The binder covers a mostly helical face of the 14 kDa subunit of replication protein A from Collembola, along with neighboring loops and the edge of a sheet. This surface mixes aromatic and aliphatic side chains with charged ones.

Target sequence: MSTEGVARQRVNGALMNQYHGKPICVLGYILKADGGTSFQVKSSDGAQINVRLKQPISEPLSGLVEVYGIGQGKNLVLADGYTTFAEEVSAKFDIVTYNEYVKLINTTDEDNPWKLRT

The binder is a nanobody of 126 residues, numbered sequentially and not by an antibody scheme.

Starting design: QVQLVESGGGLVQAGGSLRLSCAASGNILSIAEAGWYRQTPGSQRELVATINLDGNYGAGNTNYVDSVKGRFTISGDNAKNTVYLQMSSLKPEDTAVYYCNLYIWLLDPYSLKKYWGQGTQVTVSS

At the start, CDR3 lies along the target from Phe85 to Leu104, CDR1 touches target Tyr101 and Leu104, and CDR2 reaches the target's Arg8 to Arg10 loop. The framework meets target Trp114. All structures and effects described here come from computation, not from experiment.

## Mutant 1: position 111

With serine 111 changed to asparagine in CDR3, predicted affinity for the target is higher than for the starting design. Serine packs against target Phe93 and hydrogen-bonds to the backbone of Asp94. Asparagine does the same and also reaches the backbone of target Lys92, so its longer amide probably suits this exposed main chain. The pose shifts, and binder Asn63 and Pro109 lose their packing on target Trp114 and Lys92, respectively. This becomes the best design so far.

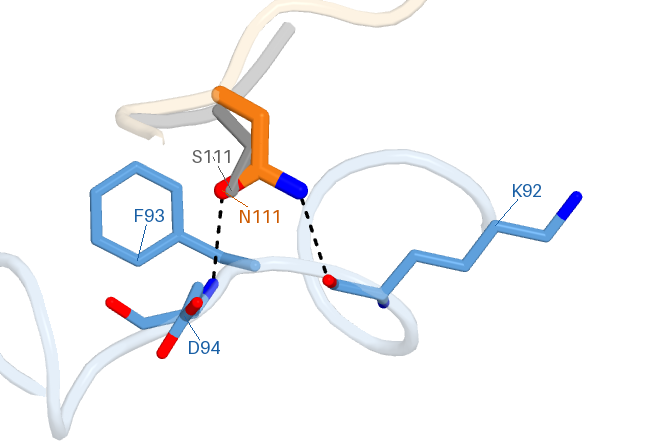
Serine 111 to asparagine beside target Lys92, Phe93 and Asp94, with the old side chain gray, the new one orange and the target's residues blue. Each close-up shows one of several predicted models, with close polar atoms joined by dashes; only those that persist from model to model count as bonds in the text.

## Mutant 2: position 112

The effect of leucine 112 to glycine on predicted binding is strongly negative. This CDR3 leucine sits against Thr97, Tyr98 and Tyr101 on a target helix. With glycine, the complex cannot be modelled with confidence. Removing the side chain presumably empties a hydrophobic site and loosens the loop. Leucine stays.

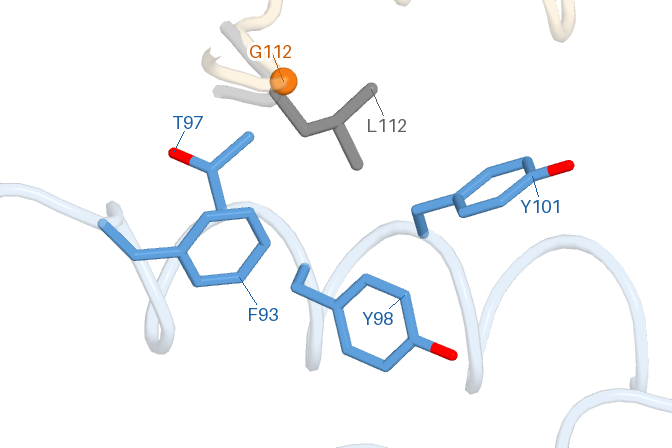
Leucine 112 to glycine, laid onto the earlier pose, near target Thr97, Tyr98 and Tyr101.

## Mutant 3: position 103

Here tyrosine 103 to phenylalanine, in CDR3, keeps predicted binding about steady. Either ring rests on target Thr97, Tyr101 and Leu104. Phenylalanine and binder Lys114 add packing on target Glu100, while binder Trp105 leaves target Arg10. The ring appears to matter more than its hydroxyl. The replacement is not kept.

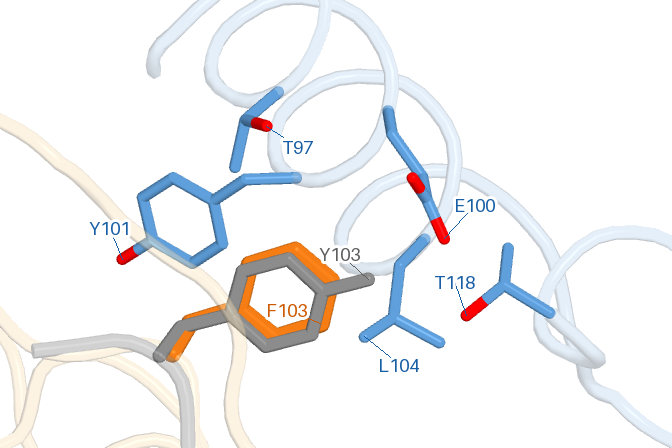
Tyrosine 103 to phenylalanine among target Thr97, Glu100, Tyr101 and Leu104.

## Mutant 4: positions 109 and 112

With proline 109 to isoleucine and leucine 112 to glutamine, predicted affinity is far lower than for the best design so far. The CDR3 proline only grazes target Val89, whereas the leucine is seated against the helix. The mutant yields no reliable pose. A polar amide in the leucine's place is a plausible cause, but losing proline's rigidity may also contribute. Both replacements are dropped.

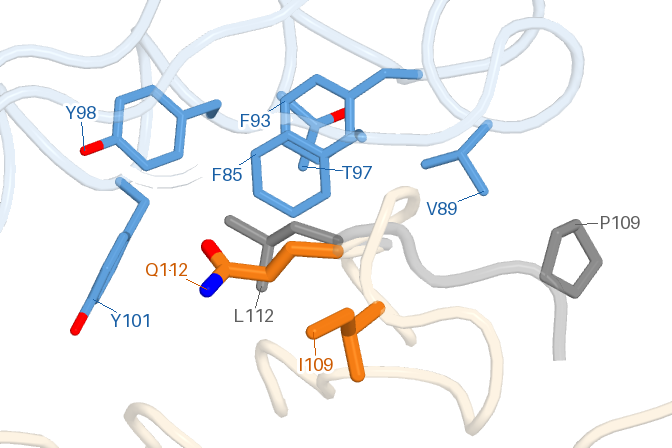
Proline 109 to isoleucine and leucine 112 to glutamine, laid onto the earlier pose, near target Val89, Thr97, Tyr98 and Tyr101.

## Mutant 5: positions 32 and 57

The combined effect of alanine 32 to isoleucine and tyrosine 57 to asparagine on predicted binding is strongly negative. In CDR1, isoleucine contacts target Tyr101 as alanine does. In CDR2, the tyrosine lies across target Arg8, Gln9, Arg10 and Cys25, but asparagine only brushes that loop and Ile105. The pose moves, and binder Asp54 loses its hydrogen bond to target Tyr101. Either the missing ring or added bulk at 32 could be responsible, and neither replacement is kept.

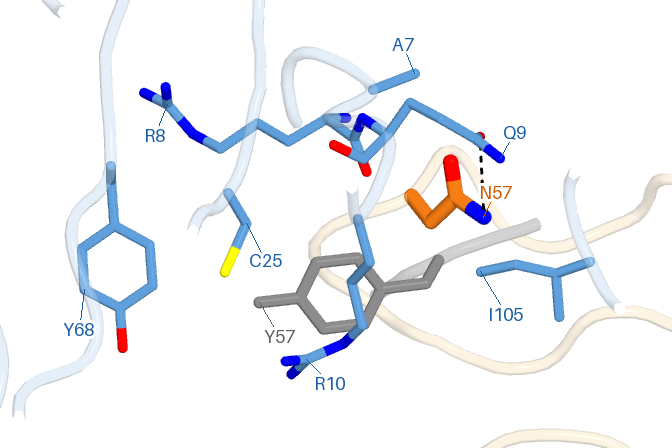
Tyrosine 57 to asparagine near target Arg8, Gln9, Arg10 and Cys25.

## Mutant 6: positions 33 and 114

Here glutamate 33 to leucine, together with lysine 114 to serine, raises predicted binding. In CDR1, the glutamate holds a charge against target Tyr101 and Leu104. Leucine keeps these neighbors and adds Ile105, which looks a better match for a nonpolar patch. In CDR3, serine gives up the lysine's salt bridge to target Glu100 and hardly reaches Thr97.

The pose shifts, binder Tyr103 settles against target Glu100, and the backbone of binder Tyr64 hydrogen-bonds to target Asp109. The gain cannot be assigned to either replacement alone. Both carry forward in the new best design so far.

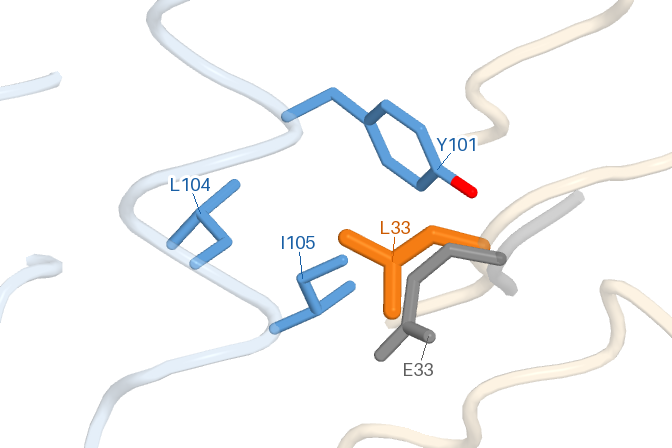
Glutamate 33 to leucine against target Tyr101, Leu104 and Ile105.

## Mutant 7: position 103

With tyrosine 103 to phenylalanine in this new background, predicted affinity is similar to that of the best design so far. The tyrosine now hydrogen-bonds to target Glu100. Phenylalanine cannot, but it preserves the packing on Thr97, Glu100, Tyr101 and Leu104. The bond from binder Tyr64 to target Asp109 also disappears, suggesting that neither bond contributes much. Tyrosine stays.

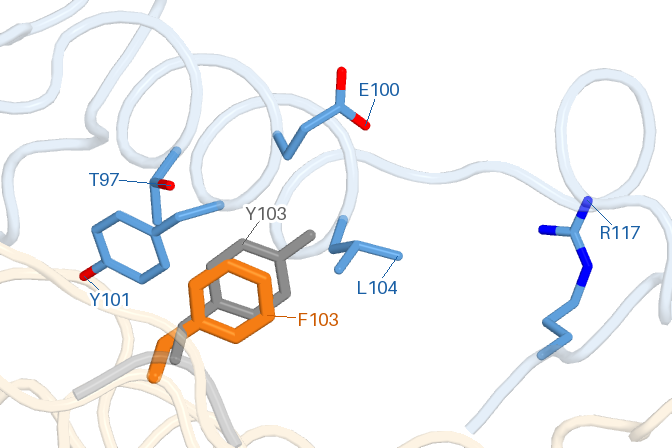
Tyrosine 103 to phenylalanine beside target Thr97, Glu100, Tyr101 and Leu104.

## Mutant 8: position 112

The effect of leucine 112 to asparagine on predicted binding is strongly negative. The leucine's fit against target Thr97, Tyr98 and Tyr101 gives way to a model with no dependable pose. Asparagine is close to leucine in size and shape, so the site seems to need nonpolar character as well as volume. The replacement is discarded.

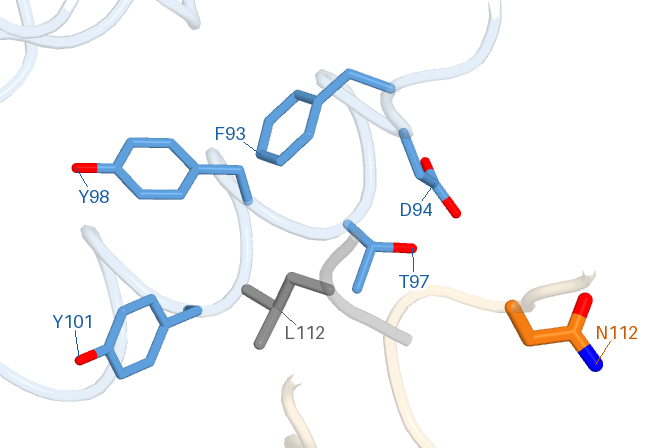
Leucine 112 to asparagine, laid onto the earlier pose, near target Thr97, Tyr98 and Tyr101.

## Mutant 9: position 58

Here glycine 58 to asparagine, in CDR2, leaves predicted binding about the same. Glycine skims target Arg8, while asparagine hydrogen-bonds to Gln9. Binder Asp66 gains a salt bridge to target Lys115, and binder Tyr64 loses its bond to target Asp109. Polar contacts at the rim compete with water, which may explain the lack of gain. Glycine stays.

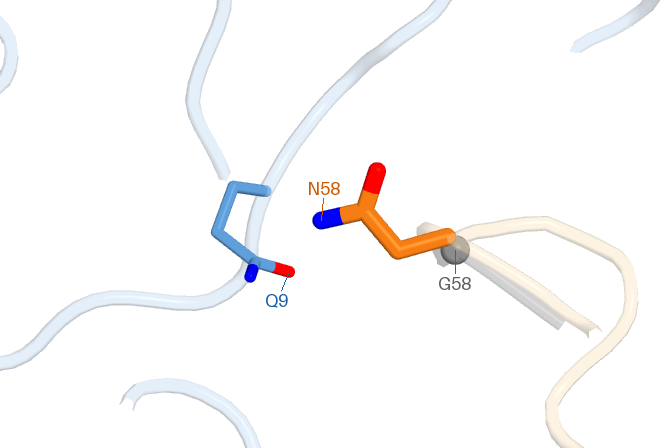
Glycine 58 to asparagine next to target Gln9.

## Mutant 10: positions 57 and 58

With tyrosine 57 to phenylalanine and glycine 58 to lysine, predicted affinity is similar to that of the best design so far. Phenylalanine still covers target Arg8, Arg10 and Cys25, and trades Gln9 for Tyr68. Lysine lies against target Gln9 and forms a main-chain hydrogen bond with Arg8. The hydroxyl at 57 seems dispensable, at least in this pairing. Neither replacement is adopted.

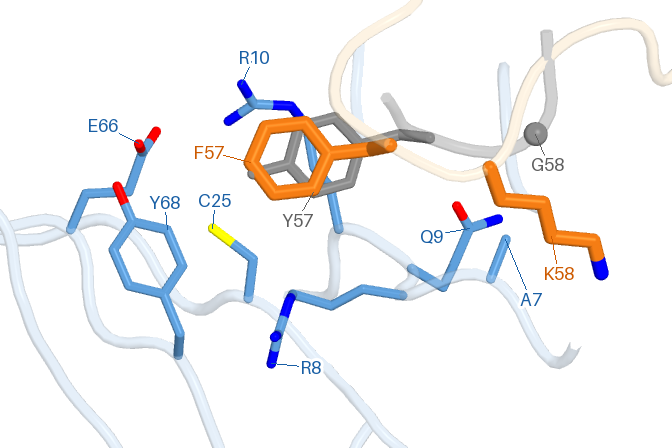
Tyrosine 57 to phenylalanine and glycine 58 to lysine near target Arg8, Gln9, Arg10, Cys25 and Tyr68.

## Mutant 11: position 58

The effect of glycine 58 to serine on predicted binding is roughly neutral. Like asparagine, serine hydrogen-bonds to target Gln9, which glycine does not, and the bond from binder Tyr64 to target Asp109 again lapses. The position appears to accept polar side chains without benefiting from them. The replacement is not kept.

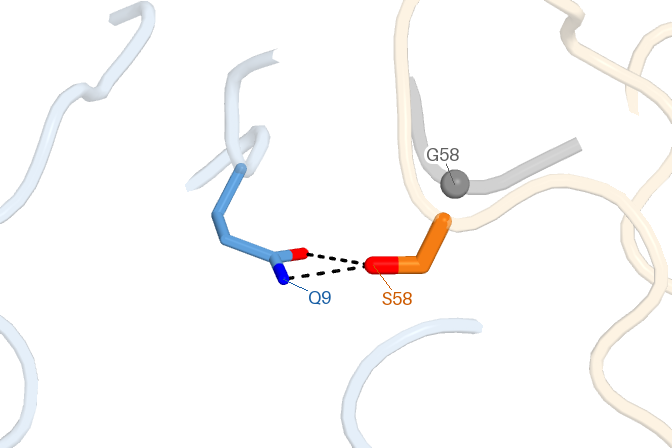
Glycine 58 to serine next to target Gln9.

## Mutant 12: positions 54 and 114

Here aspartate 54 to proline with serine 114 to aspartate sharply lowers predicted binding. The CDR2 aspartate forms a salt bridge with target Arg10 and a hydrogen bond with Tyr101, while the serine has only a glancing contact with Thr97. No trustworthy pose emerges for the mutant. Proline can make neither interaction and may distort the loop, and aspartate at 114 may repel target Glu100. The causes cannot be separated, and both replacements are dropped.

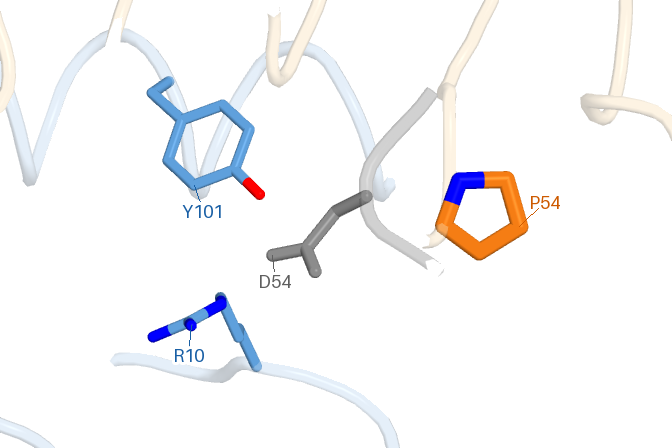
Aspartate 54 to proline, laid onto the earlier pose, near target Arg10 and Tyr101.

## Mutant 13: position 57

With tyrosine 57 to tryptophan, predicted affinity is similar to that of the best design so far. As phenylalanine does, tryptophan keeps target Arg8, Arg10 and Cys25 and exchanges Gln9 for Tyr68. This surface seems to take any broad aromatic face, with no advantage for the larger one. Tyrosine stays.

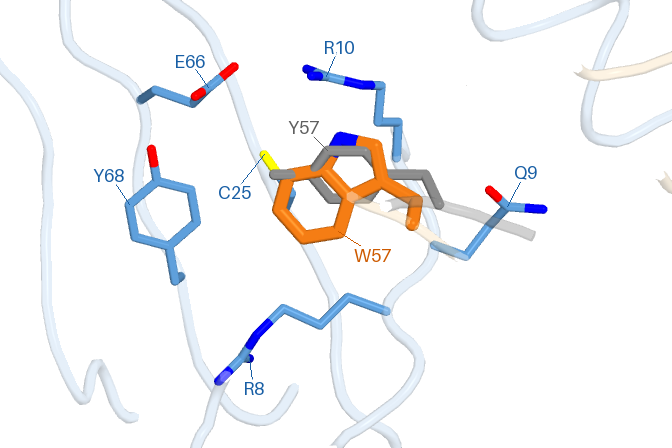
Tyrosine 57 to tryptophan against target Arg8, Arg10, Cys25 and Tyr68.

## Mutant 14: position 111

The effect of asparagine 111 to tryptophan on predicted binding is negative. Tryptophan packs against target Val89, Lys92 and Phe93 and bonds to the Val89 backbone, but gives up asparagine's bonds to the Lys92 and Asp94 backbone. Binder Tyr110 and Lys113 lose their packing on target Val89 and Asp94, respectively. The bulky ring probably displaces its neighbors where a compact polar group fits. Asparagine stays.

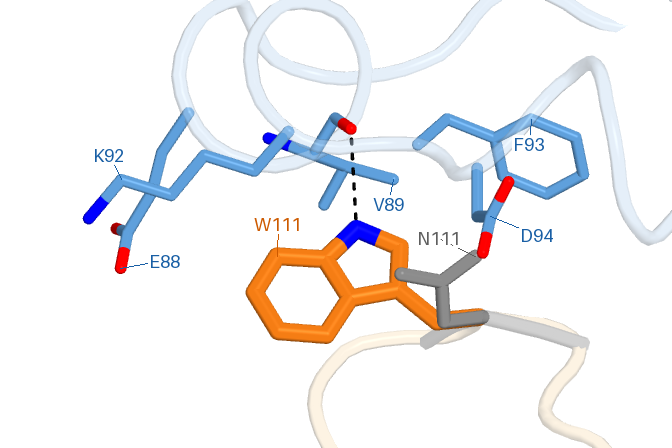
Asparagine 111 to tryptophan beside target Val89, Lys92, Phe93 and Asp94.

## Mutant 15: positions 103 and 114

Here tyrosine 103 to phenylalanine with serine 114 to arginine keeps predicted binding about steady. Phenylalanine again retains the ring's packing without the hydrogen bond to target Glu100. Arginine only brushes target Thr97 and Leu104 and does not restore the salt bridge that lysine makes in the starting design. A positive charge here seems to add little. Neither replacement is kept.

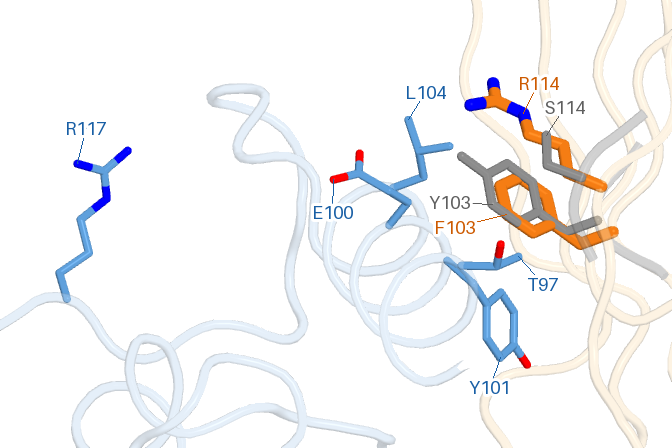
Tyrosine 103 to phenylalanine and serine 114 to arginine near target Thr97, Glu100, Tyr101 and Leu104.

## Mutant 16: positions 33 and 101

With leucine 33 to glutamine and asparagine 101 to phenylalanine, predicted affinity is lower than for the best design so far. Glutamine, like the original glutamate, touches target Tyr101 and Leu104 but misses Ile105. The pose shifts, and binder Tyr103 loses its packing on target Glu100. Binder position 101, in CDR3, has no stable target contact before or after. The result fits a nonpolar preference at 33, though an indirect effect of phenylalanine remains possible. Both are discarded.

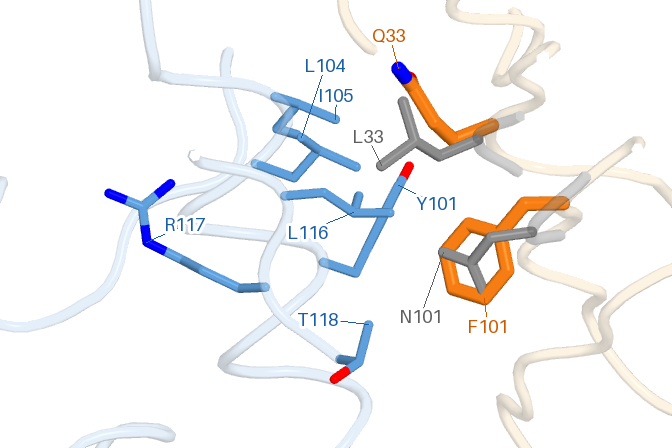
Leucine 33 to glutamine and asparagine 101 to phenylalanine near target Tyr101, Leu104 and Ile105.

## Mutant 17: position 112

The effect of leucine 112 to tyrosine on predicted binding is strongly negative. Tyrosine keeps the leucine's contacts with target Thr97, Tyr98 and Tyr101 and adds Phe93, so these contacts do not explain the loss. A large, flat ring with a hydroxyl may simply fit poorly where a branched aliphatic chain fits well. Leucine stays.

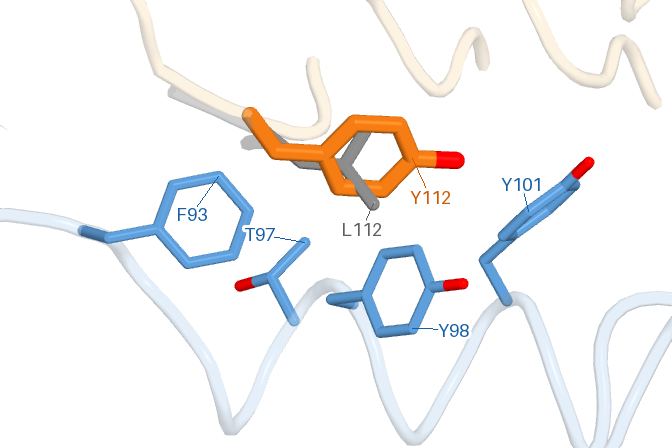
Leucine 112 to tyrosine among target Phe93, Thr97, Tyr98 and Tyr101.

## The final design

The best design overall is mutant 6, carrying glutamate 33 to leucine, serine 111 to asparagine and lysine 114 to serine. Its predicted binding is far better than the starting design's, and its interface is modelled with confidence.

Final sequence: QVQLVESGGGLVQAGGSLRLSCAASGNILSIALAGWYRQTPGSQRELVATINLDGNYGAGNTNYVDSVKGRFTISGDNAKNTVYLQMSSLKPEDTAVYYCNLYIWLLDPYNLKSYWGQGTQVTVSS

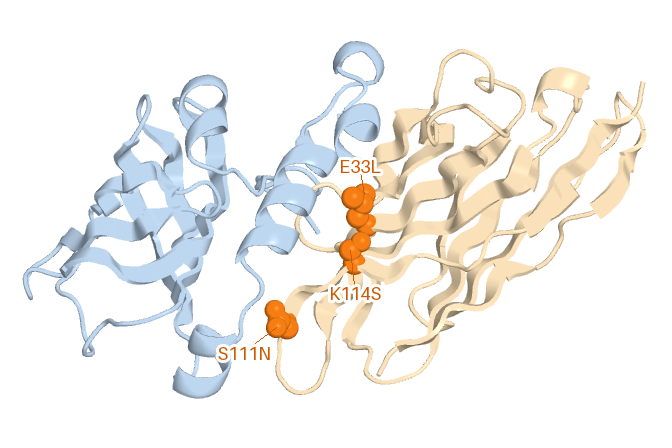
The whole final complex, with the target pale blue, the binder pale orange and the side chains that differ from the start as orange spheres.

## What this target wants

The predictions favor nonpolar packing along the target helix from Thr97 to Ile105. Binder position 112 needs leucine, since smaller, polar and aromatic alternatives all fare far worse. Position 103 takes tyrosine or phenylalanine. Leucine looks preferable to a polar residue at 33, although that evidence comes from paired replacements.

At binder position 111, the predictions favor asparagine, a compact polar side chain that reaches the backbone of target Lys92 and Asp94, and they disfavor tryptophan. Against the target's Arg8 to Arg10 loop, they support an aromatic ring at 57 and aspartate at 54, though each is removed only alongside another replacement. Binder Trp105, Tyr110 and Lys113 also contact the target but remain untested.

Extra polar contacts from position 58 bring no predicted gain, and the salt bridge from 114 appears dispensable. The changes to avoid are those that empty, polarize or crowd the site at 112, add bulk at 111, or strip CDR2 of its ring or its acidic side chain.